Editing a nanobody against an FMN reductase-like protein

The target was an NADPH-dependent FMN reductase-like domain-containing protein.

Target sequence: MKIAGIVGSLNSHSISRKVLMESKKYFSEDVELSEIEYSDLPLFNVDKEFPRPKSIERIMSEINASDGIVIVMPEYNLSMPGVLKNLLDWVSRPTVQGAPKPILDKPILVITTSAGVSGGMVPQEQIRSVLNYLGAHVLSQPRISFANIYNKLDGNGNLAFDETSATFYDATVKAFEVFVERFHK

Starting nanobody, numbered sequentially along the chain: QVQLVESGGGSVQAGGSLRLSCVASGDTLNIEMIGWFRQAPGKEREGVAALLVGVDFPYYADSVKGRFTVSLDNAKNTVYLQMNSLKPEDTALYYCAAYKLYVSDGGYGDGKYYWGQGTQVTVSA

Predicted starting complex, target first:
Amino acid sequence: MKIAGIVGSLNSHSISRKVLMESKKYFSEDVELSEIEYSDLPLFNVDKEFPRPKSIERIMSEINASDGIVIVMPEYNLSMPGVLKNLLDWVSRPTVQGAPKPILDKPILVITTSAGVSGGMVPQEQIRSVLNYLGAHVLSQPRISFANIYNKLDGNGNLAFDETSATFYDATVKAFEVFVERFHK
Amino acid sequence: QVQLVESGGGSVQAGGSLRLSCVASGDTLNIEMIGWFRQAPGKEREGVAALLVGVDFPYYADSVKGRFTVSLDNAKNTVYLQMNSLKPEDTALYYCAAYKLYVSDGGYGDGKYYWGQGTQVTVSA
């Protein structure tokens, strides 16, 4: 089973990336988790959609090769980050030659984080609406989020979930593995 | 506020069984997950089992797989932990915790987890 990770913030010390990497502890040993890099993706502009940038060709190939996707994003201004929305705008476009959109029918786990108390509950619902429109299959429950995320870092800036967060995250990842299997027969 | 009350703890010999209950009351709408945790004297608290309430999906720690069963009462707001083939290593104070995405009592963030007071399980050799 191959799982692609998409991190909604591009900064080098992204907490969302640390949350994504934490999931490696909970996935079965035969699951390969790899992050899709997309910092080289230009802003979407219909006037510049063609010729297609090499960056989007790579990203679409990585999505197409995956059995499922985990998206981890912070809450930016009660919303998903602009860089993540830009990625979704690109992967929504039909390919040249009428190839299937890679996001169509993909099983997806959505995870949100926030610095404050919300845990990203508003962007959680917003991104689910977008992904549903694009024909992806988002794990409907649980809707997992991590509020006050800076309080979950140790003194070295590493993610250090308490047992409560770890247990519920593990349970979510296990549910996601079962969900992904429903689409690969 | 969500209030969680555990019950069903007690003393039992190794190989015996106990059934723990977690009754949730108050603002119980949109509880996403309920989990069972335990803490033995001098040890760190550990996760034991969880139930993803909306889809009735059970999760178990490796140490209890095949021996413990988590379930939801259809009369609602009660989650059970059936503990079979108990071992002395299962001796601990057992806690119930609930996770909600939305809170209606003005709290957010880490206030998304609600805890019971715990029930003692003692397994003698």

All structures and outcomes here were computed rather than measured, and real binding may differ.

The first mutant was M33G+F57W+D110N, with one edit in each of the binder's loops CDR1, CDR2 and CDR3. The starting design had no reliable placement on the target, so the old residues had no assignable partners. With these edits adopted, the binder was predicted to bind more loosely. It still could not be placed, leaving no contacts to explain the loss.

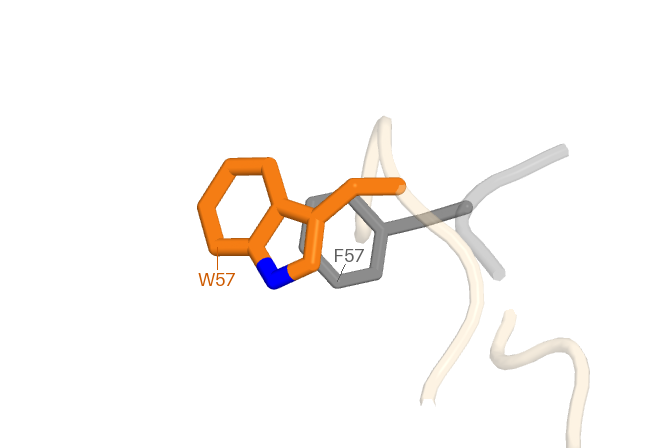
F57W, with the old binder laid onto the new pose, the old side chain gray and the new orange; target residues, otherwise blue, are too distant to be drawn. The close-ups each come from a single predicted structure, whose polar contacts are dashed; the description keeps to bonds found in a majority of the models.

Y113H changed a CDR3 tyrosine of the starting design, again without known partners. Predicted binding by this mutant surpassed that of the running best, and the edit was kept. The binder now took a defined position, with H113 against target T164. The smaller ring may have fitted more easily beside that helix.

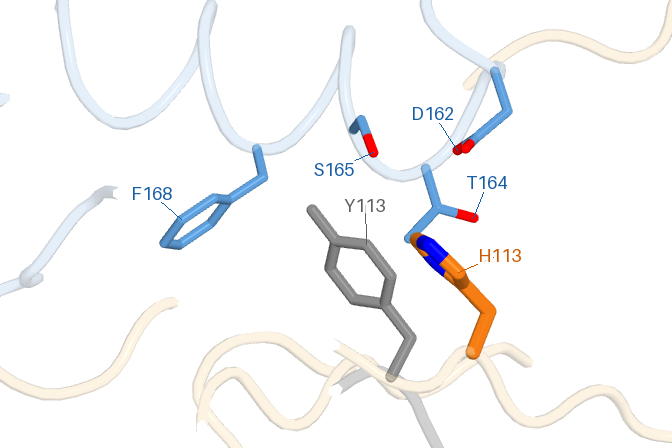
Y113H with target D162, T164, S165 and F168.

Y99L+L101V shortened two CDR3 residues. Y99 had rested on target T164 and F168, and L101 on target M121 and R143. The pair was best thought of as neutral for predicted binding, and was not kept. L99 still reached target F168, while V101 had no lasting partner. A new contact between binder Y108 and target R143 may have compensated.

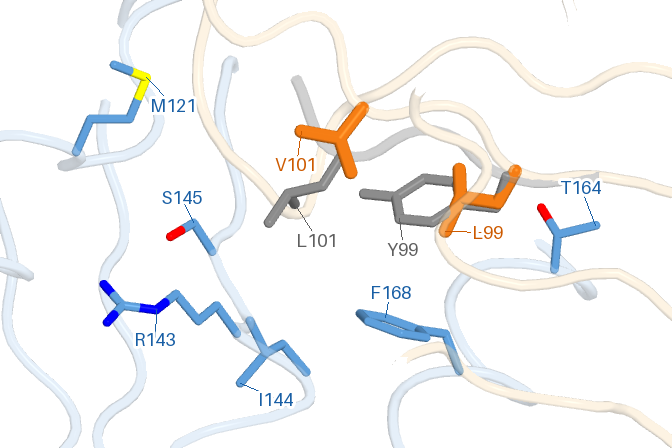
Y99L+L101V with target M121, R143, T164 and F168.

L52I+G54Q+Y108R came next. In CDR2, L52 had lain against target P142, F168 and A171, and G54 had grazed target Q141; in CDR3, Y108 had met target S118 and M121. The edits left the nanobody a far stronger predicted binder and were carried forward. The binder shifted, setting I52 against target Q141 and P142 and Q54 against Q141, while R108 found no steady partner. Binder R45 lost its salt bridge to target E163, but binder E32 left target F168 to form a salt bridge with target R143 and a hydrogen bond to its backbone. This repositioning plausibly drove the gain, though no single edit could be credited.

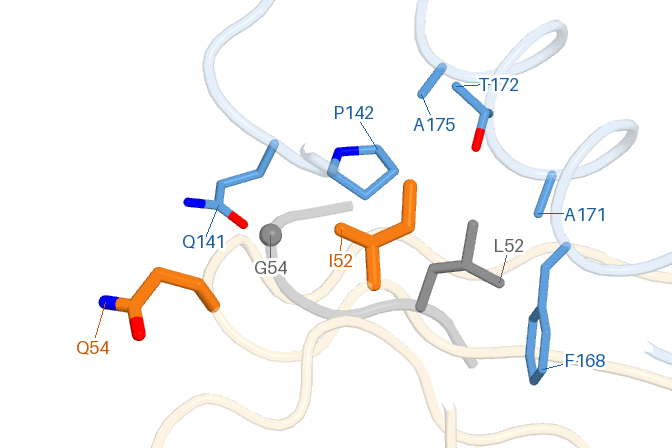
L52I+G54Q with target Q141, P142, F168 and A171.

G35N+Y102W enlarged a CDR1 glycine that had brushed target F168 and a CDR3 tyrosine that had leaned on target M121. The prediction marked the pair as strongly affinity-reducing. The binder could no longer be placed with confidence, so crowding at either site was only a guess.

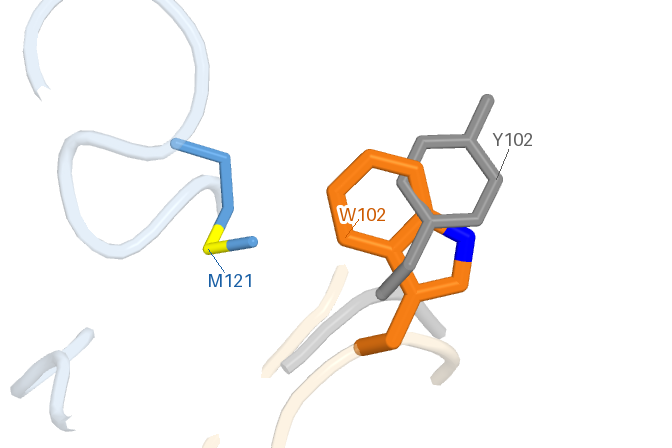
Y102W with target M121.

F57E+Y59F+Y102I altered three aromatic residues. In CDR2, F57 had covered target K174, A175 and V178, while Y59 had lain along target T167, D170, A171 and K174, hydrogen bonding to D170. Y102 had touched target M121. Once the edits were made, the binder was expected to grip far more loosely than the running best. E57 lost steady contact, F59 slid toward target A175 without the hydrogen bond, and I102 stayed on M121. Binder Y99 also lost a hydrogen bond to the backbone of target R143. Glutamate probably suited the largely nonpolar helix patch poorly, although its effect was not isolated.

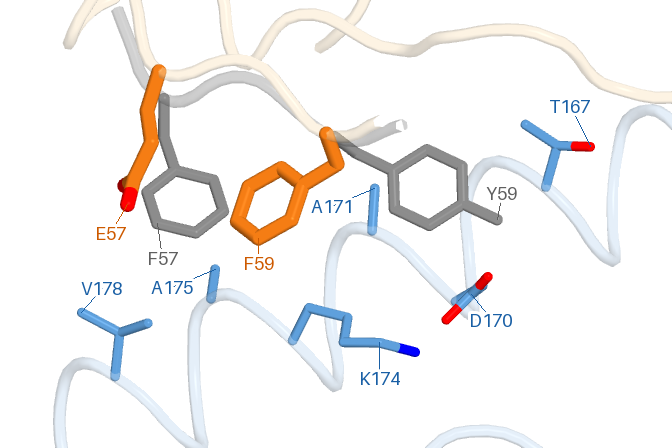
F57E+Y59F with target D170, A171, K174, A175 and V178.

Y59A+Y99F+G111L changed that same Y59 and two CDR3 residues. Since the shift, Y99 had touched target F168 and hydrogen bonded to target S145 and the backbone of R143 and S145; G111 had skimmed target N148. With these edits adopted, the binder was predicted to bind more loosely. A59 reached only target A171, and F99, lacking a hydroxyl, kept only F168. L111 met target G119, S145 and A147, but binder D110 lost a backbone hydrogen bond to N148. The added packing apparently could not repay the lost bonds and helix coverage.

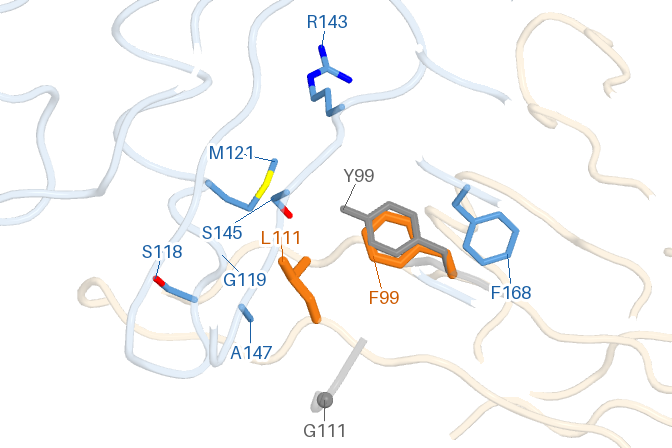
Y99F+G111L with target G119, R143, S145, A147 and F168.

Q54L+Y99L replaced the glutamine resting on target Q141 and the tyrosine bonded to target R143 and S145. Modelled binding trailed that of the running best. L54 still met Q141 and L99 met target F168, but the tyrosine's hydrogen bonds vanished, as did binder E32's salt bridge and contacts from binder D110 and K112. Y99L had been tolerated alongside L101V before the shift, suggesting that the tyrosine mattered more once its hydroxyl had partners, though Q54L may have contributed.

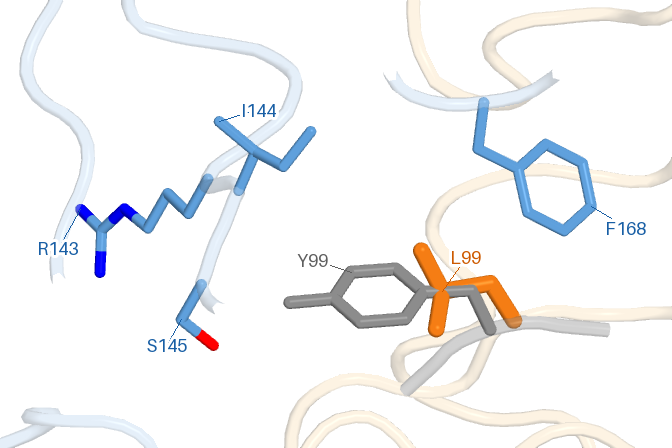
Y99L with target R143, I144, S145 and F168.

Y59W+H113V exchanged the tyrosine bonded to target D170 and the histidine that now touched target T164 and F168. This counted as an upgrade to predicted binding, and both edits were kept. W59 lay on target T167, D170 and A171 and preserved the hydrogen bond, which its ring NH can donate. V113 stayed on T164. Binder D110 lost its bond to target N148, but framework residue R45 regained its salt bridge with target E163, a possible source of the gain.

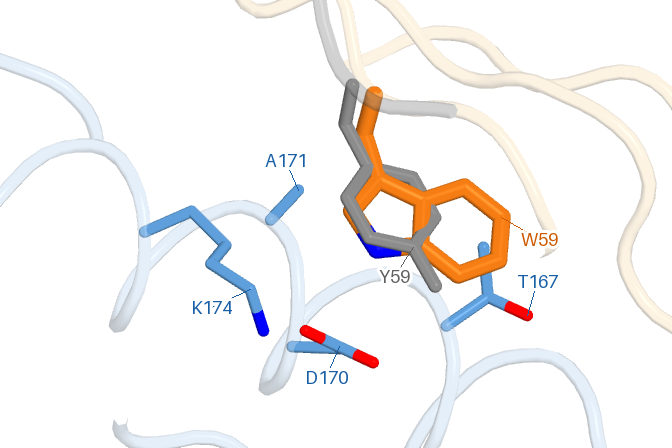
Y59W with target T167, D170, A171 and K174.

N30D+G35I+Y102R changed two CDR1 residues and one in CDR3, which had only grazed target R143, F168 and M121, respectively. The edits left the nanobody a far weaker predicted binder. D30 had no stable partner, I35 pressed on target T167, and R102 sat near target R143, which lost its salt bridge to binder E32. Repulsion between the arginines and bulk at position 35 may have outweighed new backbone bonds from binder G109 to target V117 and S118.

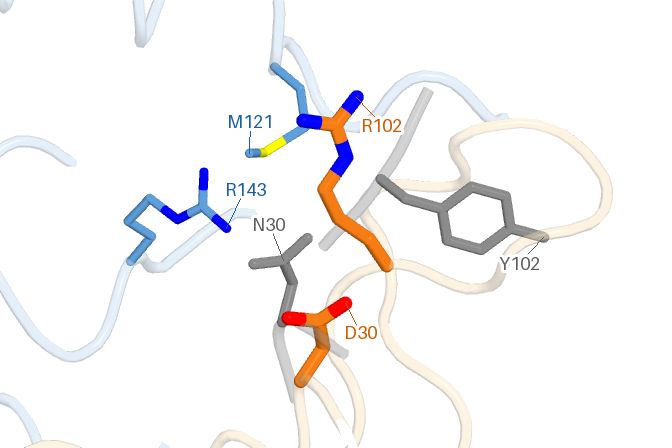
N30D+Y102R with target M121 and R143.

I34V+V103R+D110I+G111Q also involved lightly engaged residues. I34 in CDR1 had brushed target F168. In CDR3, V103 had brushed target M121, D110 had skimmed target A147 and N148, and G111 had lacked a steady partner. The prediction marked the set as affinity-enhancing, and it became the running best. R103 lay on M121 and formed a salt bridge with target E125. Q111 rested on A147, hydrogen bonded to its backbone, and paired backbone to backbone with target V117. V34 and I110 remained peripheral, so R103 and Q111 seemed the likelier contributors, though neither was tested alone.

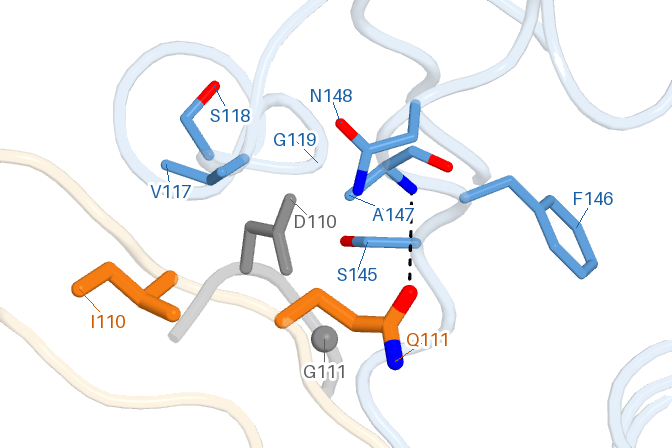
D110I+G111Q with target V117, S118, A147 and N148.

G35V+I52N+Y102L replaced the isoleucine on target Q141 and P142, along with the light contacts of G35 to target F168 and Y102 to target M121. Once these edits were made, the binder was expected to grip far more loosely than the running best. No trustworthy placement remained to explain why. Every mutant that altered G35 or Y102 had fared much worse, but always in company with other edits.

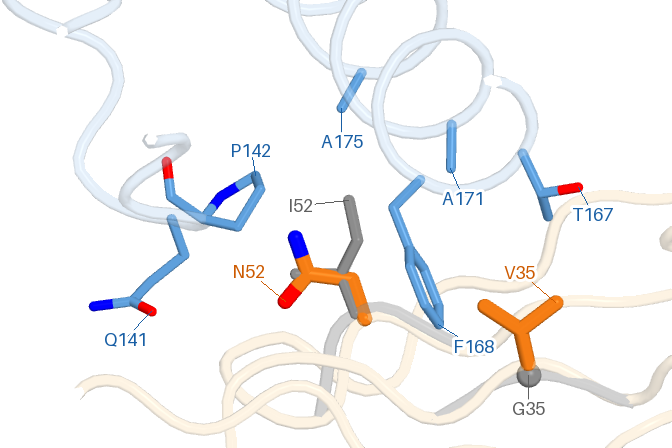
G35V+I52N, laid onto the earlier design's pose, with target Q141, P142, T167 and F168.

In N30Y+A50P+W59R, N30 had grazed target R143, A50 in CDR2 had sat on target F168, and W59 had covered target T167, D170 and A171. With this mutant adopted, the binder was predicted to bind far more loosely. Y30 found no steady partner, while P50 met T167, F168 and A171. R59 formed a salt bridge with D170 but approached the positive target K174, and binder R45 lost target E163. Charge repulsion, or backbone strain from proline, could have been responsible.

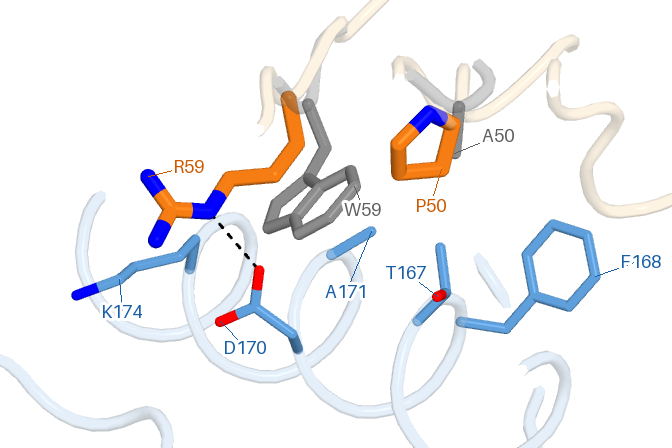
A50P+W59R with target T167, F168, D170, A171 and K174.

V53I+W59Y changed a CDR2 valine with no lasting contact and restored tyrosine beside target D170. Computed binding resembled that of the running best, which stayed unchanged. I53 remained unengaged, and Y59 kept the hydrogen bond and helix contacts, adding target K174. The two rings seemed interchangeable, hinting that H113V had mattered more in Y59W+H113V.

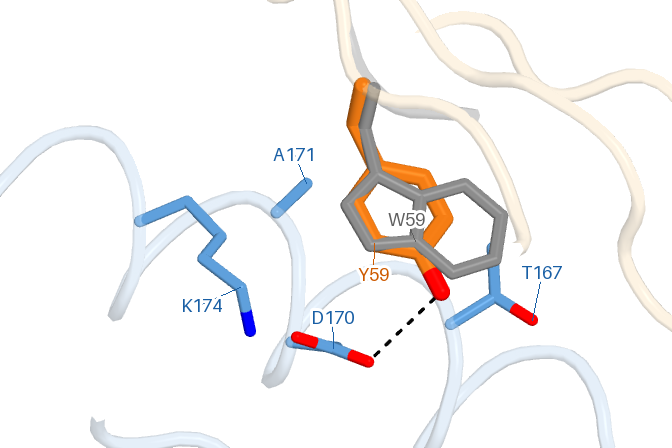
W59Y with target T167, D170, A171 and K174.

M33A+R103V+I110G trimmed three side chains. M33 had touched target P142 and F168, R103 had engaged target M121 and E125, and I110 had skimmed target V117 and S118. This amounted to a downgrade to predicted binding. A33 kept only F168, V103 lost steady contact, and G110 stayed marginal, while neighbouring contacts rearranged. Losing the E125 salt bridge and the methionine's reach probably both played a part.

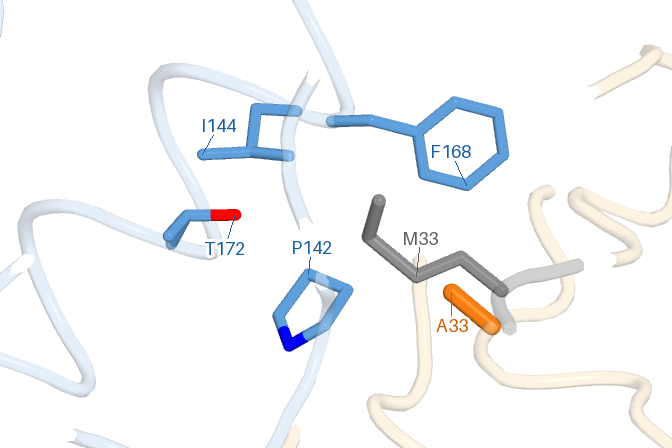
M33A with target P142, I144, F168 and T172.

The overall best carried I34V+L52I+G54Q+Y59W+V103R+Y108R+D110I+G111Q+Y113V. It had a confidently modelled interface and was predicted to bind far better than the start.

Final sequence: QVQLVESGGGSVQAGGSLRLSCVASGDTLNIEMVGWFRQAPGKEREGVAALIVQVDFPWYADSVKGRFTVSLDNAKNTVYLQMNSLKPEDTALYYCAAYKLYRSDGGRGIQKVYWGQGTQVTVSA

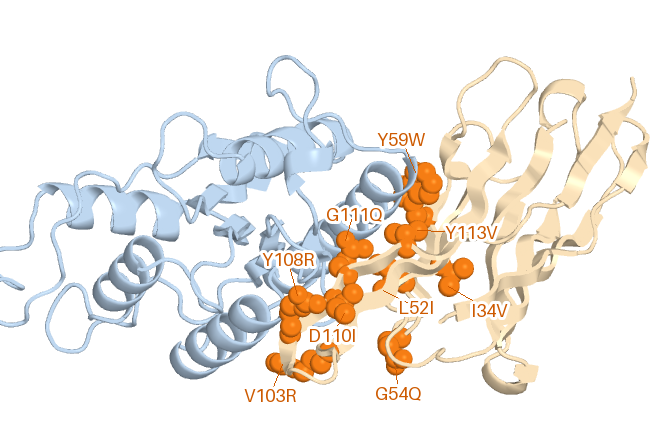
The final complex, with the target pale blue, the binder pale orange and side chains that differ from the start as orange spheres.

The predictions favored covering the target helix from E163 to V178 with aromatic and nonpolar binder residues: framework F37 and W115, M33 and A50 around target F168, a compact V113, F57, and a hydrogen-bonding tryptophan or tyrosine at 59. Along target Q141 to A147, they favored packing from binder I52, Q54, V55 and L101, with E32, Y99 and Q111 hydrogen bonding to the target backbone. Complementary charges completed the interface, pairing binder E32, R45 and R103 with target R143, E163 and E125, respectively.

On the evidence of combined edits, the predictions favored keeping binder G35 and Y102 despite their slight contacts. They also favored avoiding charge at 57 or 59, proline at 50, loss of the Y99 hydroxyl, and positive side chains beside target R143 or K174.